User: The target is an HTH LytTR-type domain-containing protein from Leptospira perolatii. Where does the starting nanobody sit on it?

Target: MPPIVADGVFLKTVTGPIFIRNDFILFISAEGKHCQVHTKDERIEVIGTLKEVIERTNPVLFKRVHRQYILNLTHLCYIKYSTTSRRHTAVLDDDDKTEVPVSEIYL

Starting nanobody: QVQLQESGGGLVQPGGSLRLSCAASGSISSIAVMGWYRQAPGKQREPVAISAEGLPPNYAEPVKGRFTISRDNAQNKVYLQMNSLKPEDTAVYYCWLRHTGTRWTSWGQGTQVTVSS

A model of the two together, with the target as the first chain:
Amino acid sequence: MPPIVADGVFLKTVTGPIFIRNDFILFISAEGKHCQVHTKDERIEVIGTLKEVIERTNPVLFKRVHRQYILNLTHLCYIKYSTTSRRHTAVLDDDDKTEVPVSEIYL
Amino acid sequence: QVQLQESGGGLVQPGGSLRLSCAASGSISSIAVMGWYRQAPGKQREPVAISAEGLPPNYAEPVKGRFTISRDNAQNKVYLQMNSLKPEDTAVYYCWLRHTGTRWTSWGQGTQVTVSS
């Protein structure tokens, strides 16, 4: 029996608050003074810094993995490492297999 | 298909300990993400602990320092060690996992944990 994922996050946008279900969110990125919530279908601009935004998220499911990125762990397939670039990237479970940088200091 | 069965629940006094196990059967290659959720009567199911390959485990704030998630890949088992249990920990506990490279998750049927004098 699949679990009921009823929880989400309330975030601020320029047109007012929005509720986004946790399972829709792949990752969140910093974009200037604001953040972008990346879903499978669209990108949603939200007001606040990554620090402010993550405080509104469920800390079990969301983890800051880079100065500019918060990852939804439930969408992680694996983390790969390149010995050439010495960088880690998270590969997500969306159709495009989106890659998100991971900084070692956040590991 | 992967089938999950939780065990190790029961009745325990406050301050006690329990170790939950989650046995996986079927075709299993590797586990990318695993976790435990719980659902208390009349409440929504909530995540308790999640472990993703290559990252430290995350825990819900009320259980940090008391609960530890772990795995034994050779036996296809996932564990939740629960120490210093409180009445607020009373719930049905569900395990779940996601295999590497797939979107599909598997869920167990749940095991009851009751913390009461």

Expert: It covers a largely hydrophobic surface. CDR2 faces target V60, L73, I79 and L107, while CDR3 meets target T74, Y78 and the acidic D93 and D95. Numbering is sequential along each chain, not by an antibody scheme. All structures and effects on binding are computational predictions, not measurements.

User: What happens with L to Q at position 55 and R to F at position 98 of the binder?

Expert: This design greatly underperforms the start in silico. Originally, L55 in CDR2 rests against target K63 and I79, while R98 in CDR3 forms a salt bridge with target D93 and a hydrogen bond to the T74 backbone. The mutant cannot be placed reliably, so blaming the lost hydrophobicity or charge is only an inference.

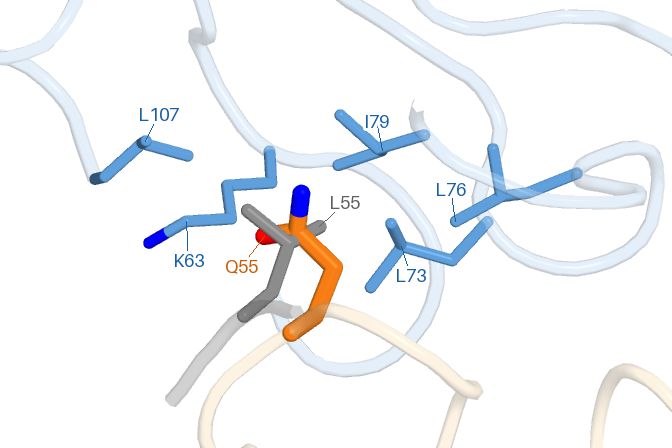
L to Q at position 55, with the old side chain gray, the new one orange, and target residues including K63 and I79 blue. Here and below, any dashes link polar atoms that lie close in one sampled model; a bond that most other predictions lack is treated as absent in the text.

User: What about E to S at position 53 and L to I at position 55?

Expert: The pair outperforms the start in silico and becomes the running best. Position 53 still only grazes target L76 and I79, and I55 keeps leucine's partners. Contacts appear elsewhere, including binder T100 with target C77, but neither mutation can be credited alone.

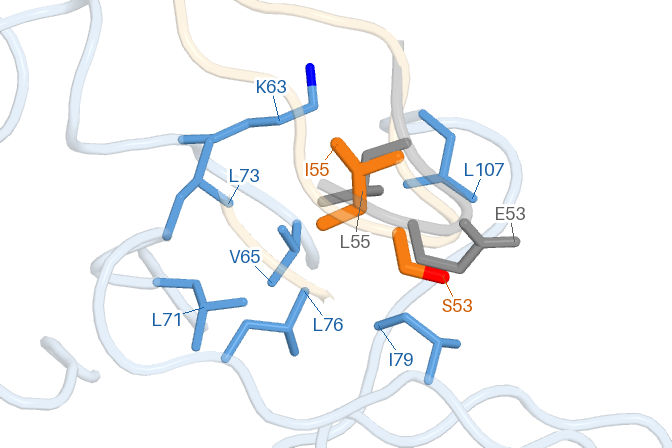
E to S at position 53 and L to I at position 55, near target K63, L76 and I79.

User: And S to I at position 53 with P to Y at position 56?

Expert: It underperforms the running best in silico. Position 53 stays peripheral and position 56 still meets target L107, so the contacts do not explain the decline.

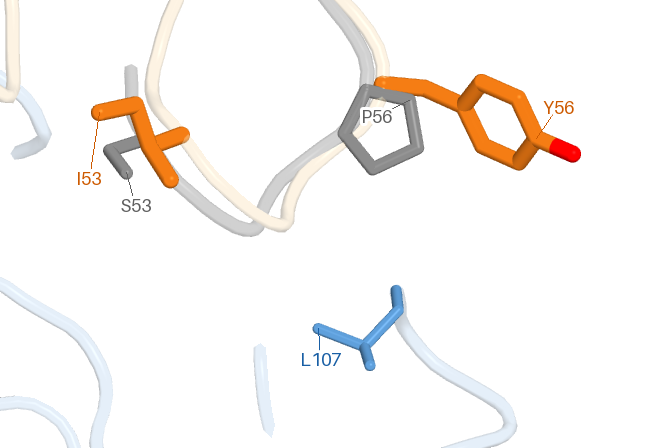
S to I at position 53 and P to Y at position 56, with target L107.

User: How do V to M at position 33 and I to Y at position 55 fare?

Expert: They underperform in silico by a wide margin. M33 in CDR1 adds target T74 to valine's L73 and L76, and Y55 newly reaches target V65, L73, L76 and L107. More contact is not necessarily better: methionine may crowd the interface, or tyrosine may bury its hydroxyl without a partner.

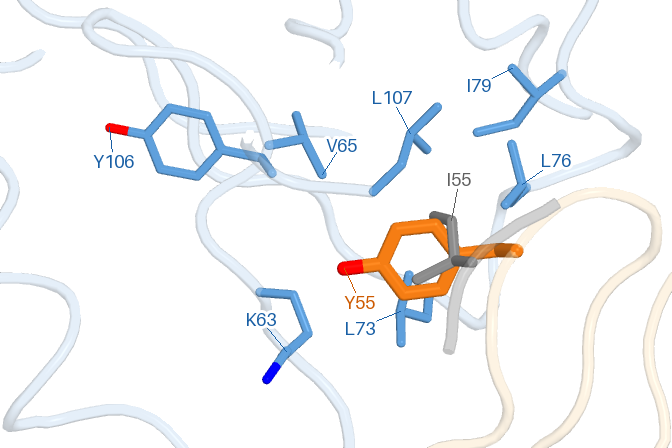
I to Y at position 55, among target K63, V65, L73, I79 and L107.

User: What does I to A at position 50 do?

Expert: This single mutation sharply underperforms in silico. I50 in CDR2 lies against target V60 and L73, whereas alanine hardly reaches V60, probably leaving a hydrophobic gap.

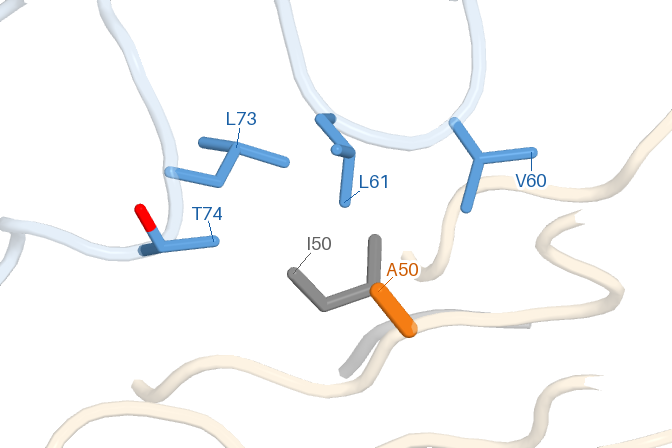
I to A at position 50, facing target V60, L61 and L73.

User: And G to I at position 54?

Expert: It outperforms the running best in silico and is carried forward. Glycine only skims target I79 and L107, while isoleucine nestles against both and H88. The gain plausibly comes from CDR2 covering this largely nonpolar patch.

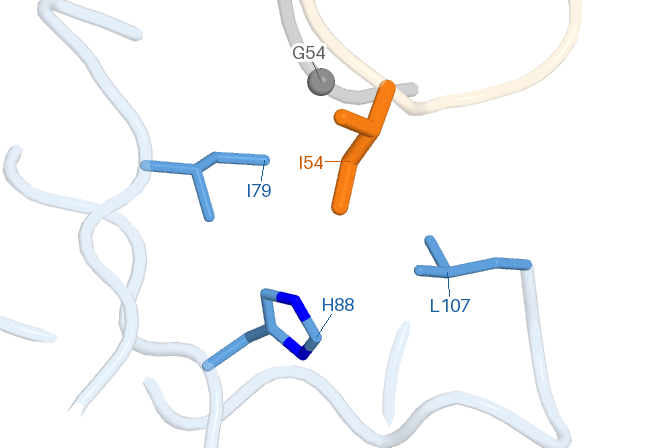
G to I at position 54, beside target I79, H88 and L107.

User: What about I to A at position 54 with R to I at position 103?

Expert: In silico, the design underperforms heavily. A54 retains just a faint contact with target I79. In CDR3, R103 hydrogen-bonds to the target's D93 backbone and pairs with D95, but I103 merely brushes target K40. Either loss could matter.

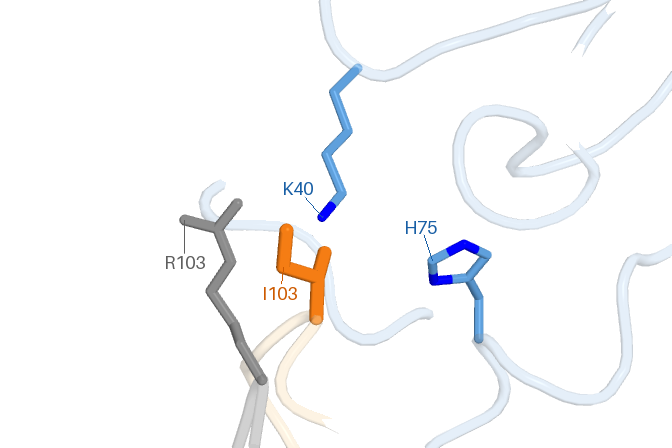
R to I at position 103, with the old binder laid onto the new pose near target K40 and H75.

User: And A to W at position 32 with R to Y at position 103?

Expert: This combination underperforms in silico. W32 in CDR1 leans on target C77 and Y78, where alanine makes little contact. Y103 stays against target D93 but lacks the D95 salt bridge, a loss that may outweigh the added aromatic surface.

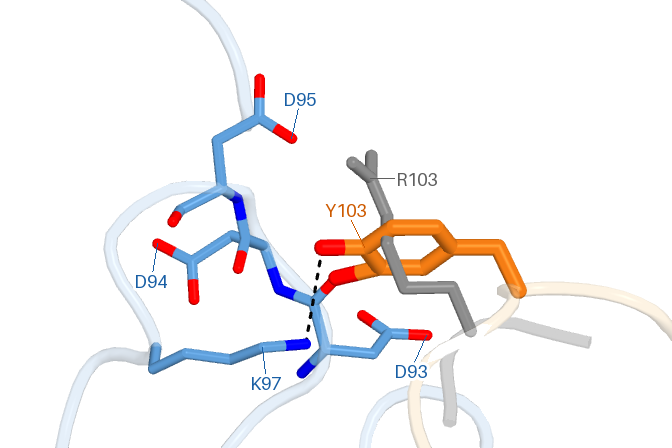
R to Y at position 103, near target D93 and D95.

User: How does A to S at position 32 compare?

Expert: It roughly matches the running best in silico and is not kept. Serine adds a hydrogen bond to the target's C77 backbone, while binder R45 loses one to target P3, so the changes may cancel.

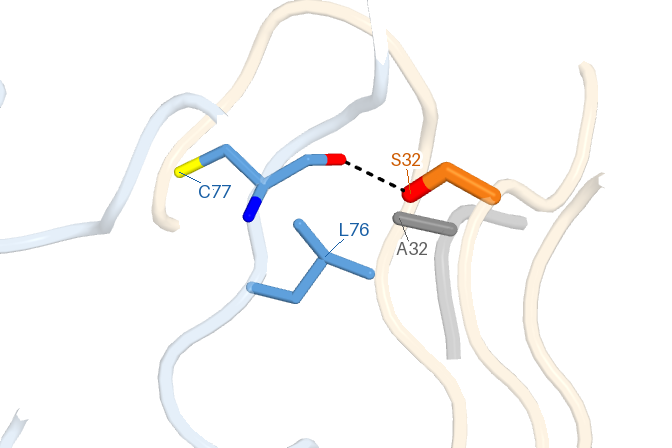
A to S at position 32, beside target L76 and C77.

User: What comes of I to T at position 50 and T to I at position 102?

Expert: Together they underperform in silico. T50 hydrogen-bonds to the target's V60 backbone but loses L73, while position 102 in CDR3 remains at the fringe of target C77. A polar bond may be a poor substitute for hydrophobic bulk here.

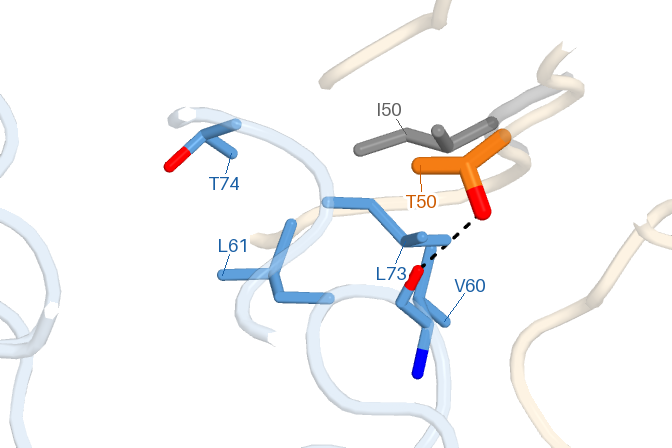
I to T at position 50, facing target V60 and L73.

User: What about I to F at position 55 and R to K at position 98?

Expert: The design outperforms in silico, and both mutations join the running best. F55 keeps target K63, I79 and L107 and adds V65, L73 and V102, suggesting a pocket suited to a ring without tyrosine's hydroxyl. K98 preserves the salt bridge to target D93 and trades the T74 backbone hydrogen bond for contact along T74, H75 and L76. Their separate contributions are unknown.

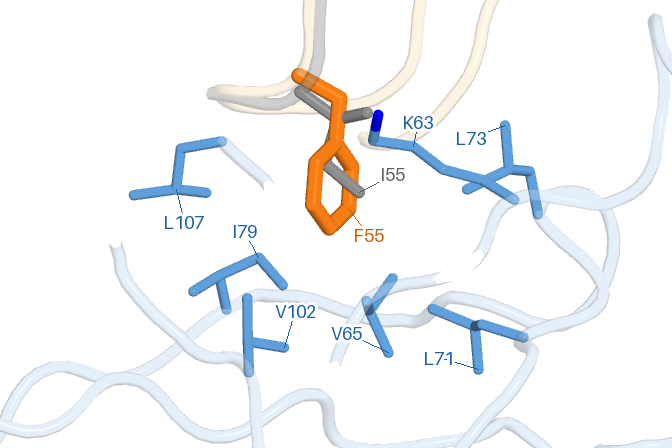
I to F at position 55, among target V65, L73, I79, V102 and L107.

User: And I to Y at position 54 with R to Q at position 103?

Expert: These greatly underperform the running best in silico. Y54 holds target I79 but loses H88 and L107. Q103 hydrogen-bonds to target D95 and the D93 backbone, yet cannot form arginine's salt bridge. Both shape and charge may contribute.

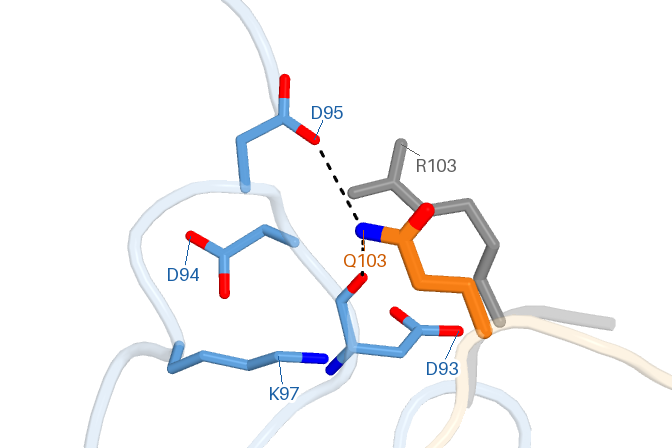
R to Q at position 103, near target D93, D95 and K97.

User: How about A to L at position 52 and W to L at position 96?

Expert: The result underperforms severely in silico. L52 in CDR2 adds target L76 to alanine's L73, but binder I50 loses target L73, perhaps through crowding. In CDR3, W96 covers target T74, whereas the smaller leucine finds no stable partner.

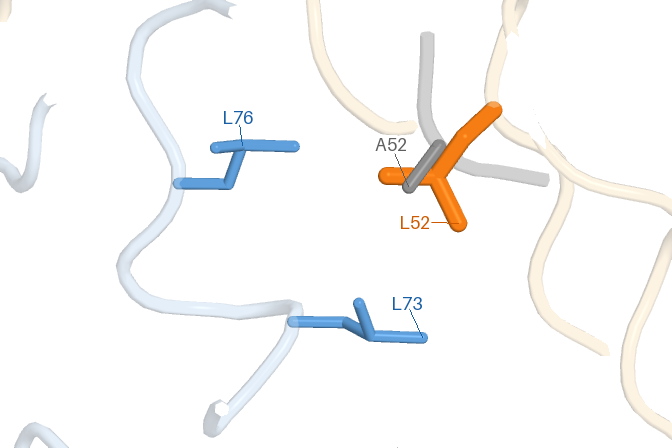
A to L at position 52, beside target L73 and L76.

User: What follows from V to P at position 33 and Y to D at position 59?

Expert: By a large margin, they underperform in silico. Before and after, position 33 only grazes target L73 and L76, and position 59 in CDR2 only grazes target V60. The effect may be indirect, through altered loop shape, since binder I50 loses target L73 and binder N58 loses its hydrogen bond to target V60.

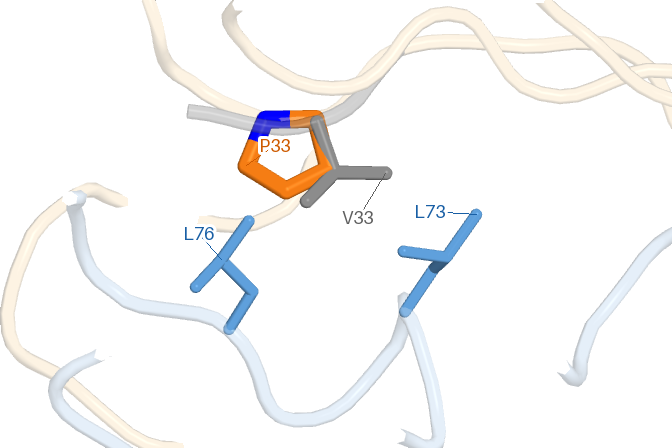
V to P at position 33, near target L73 and L76.

User: And I to V at position 50 with I to A at position 54?

Expert: This pair underperforms in silico. V50 retains target V60 and L73 but not L61, and A54 gives up target I79 and H88, scarcely reaching L107. The shorter side chains probably fill their sites less well.

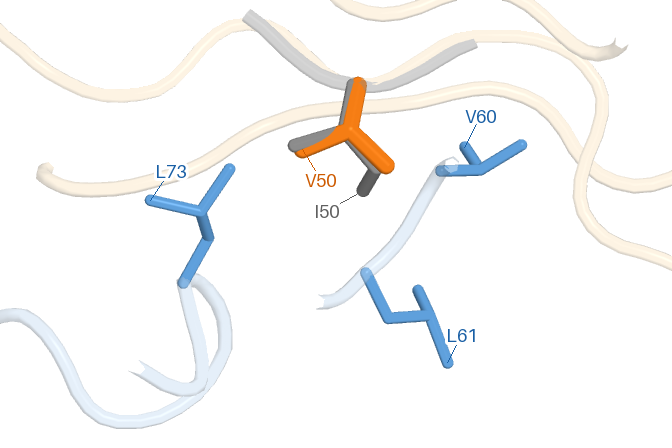
I to V at position 50, facing target V60, L61 and L73.

User: What does G to Y at position 101 do?

Expert: It comes out about level in silico, so glycine stays. CDR3 exchanges a backbone hydrogen bond with target C77 for contact with Y78, apparently an even trade.

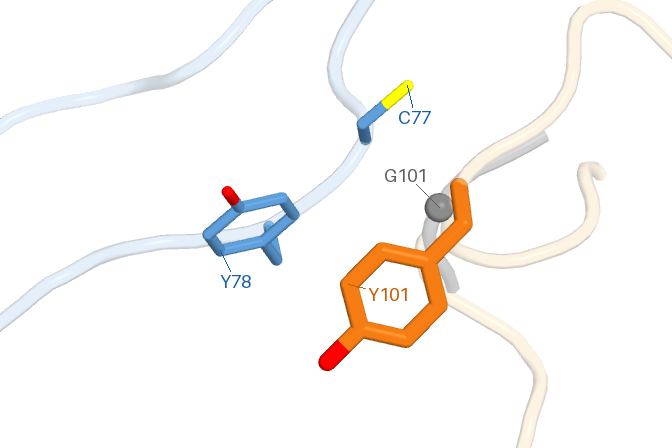
G to Y at position 101, beside target C77 and Y78.

User: And P to S at position 56 with G to N at position 101?

Expert: Performance in silico is essentially unchanged, and neither is kept. S56 has less contact with target L107 than proline does, and N101 swaps the bond to target C77 for a backbone hydrogen bond to target K97. Both positions seem to allow some variation.

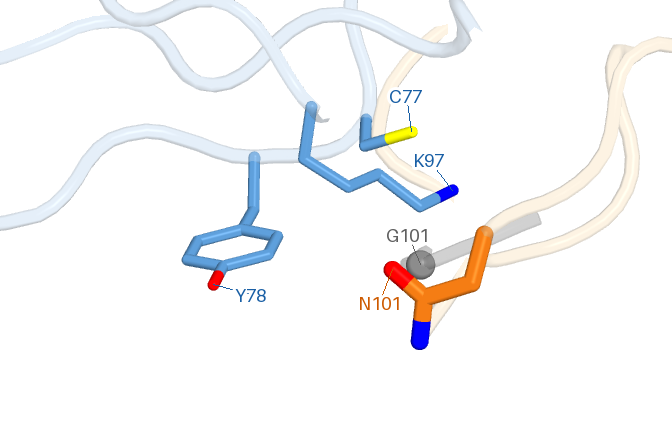
G to N at position 101, near target C77, Y78 and K97.

User: What about V to T at position 33 and I to L at position 54?

Expert: The design strongly underperforms in silico. T33 gains a hydrogen bond to the target's L76 backbone, but L54 loses target H88 and L107, keeping only I79. Binder K98 also lies less closely along target T74 to L76. Isoleucine's branching may matter, though the paired mutation prevents a firm conclusion.

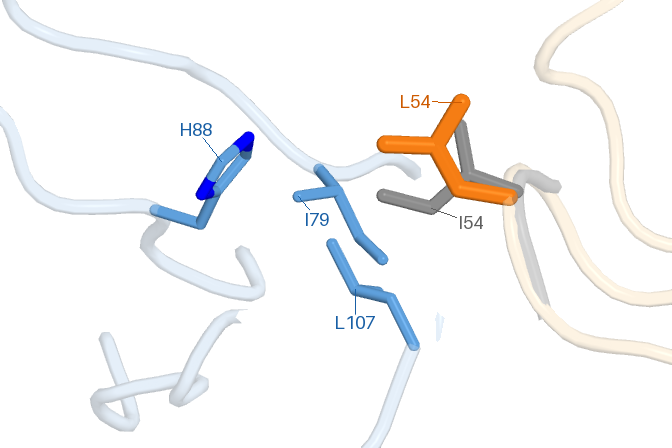
I to L at position 54, beside target I79, H88 and L107.

User: Which design is best overall?

Expert: The one carrying E to S at position 53, G to I at position 54, L to F at position 55 and R to K at position 98. It far outperforms the start in silico, and its interface is predicted with confidence.

Final nanobody: QVQLQESGGGLVQPGGSLRLSCAASGSISSIAVMGWYRQAPGKQREPVAISASIFPPNYAEPVKGRFTISRDNAQNKVYLQMNSLKPEDTAVYYCWLKHTGTRWTSWGQGTQVTVSS

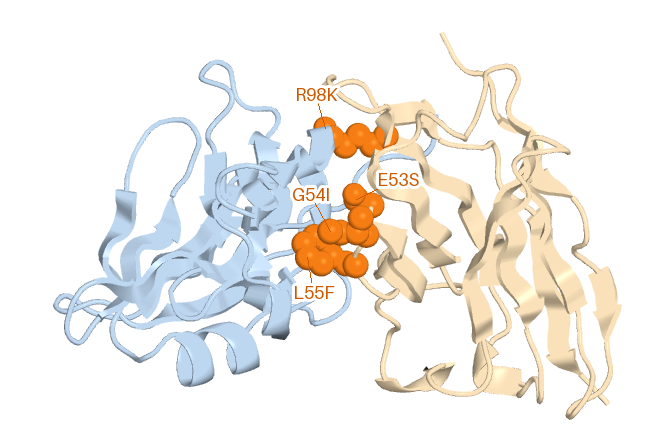
The whole final complex, with the target pale blue, the binder pale orange and side chains that differ from the start as orange spheres.

User: What does this target want from a binder?

Expert: The predictions favor a closely fitted hydrophobic CDR2: I50 against target V60, L61 and L73, I54 against target I79, H88 and L107, and F55 reaching target V65 and V102. Single mutations support the isoleucines, while the evidence for F55 comes from a pair. Binder N58 adds hydrogen bonds to the target's backbone.

In CDR3, they favor positive charges, K98 and R103, opposite target D93 and D95, with the aromatic W96 over target T74, although none is varied alone. Binder position 101 tolerates tyrosine or asparagine, and positions 32 and 56 accept serine.

They disfavor shrinking binder I50. From paired mutations, they also caution against replacing I54, putting polar groups at position 55, removing the CDR3 charges, enlarging A52 or changing V33. An added contact or hydrogen bond does not by itself improve predicted binding.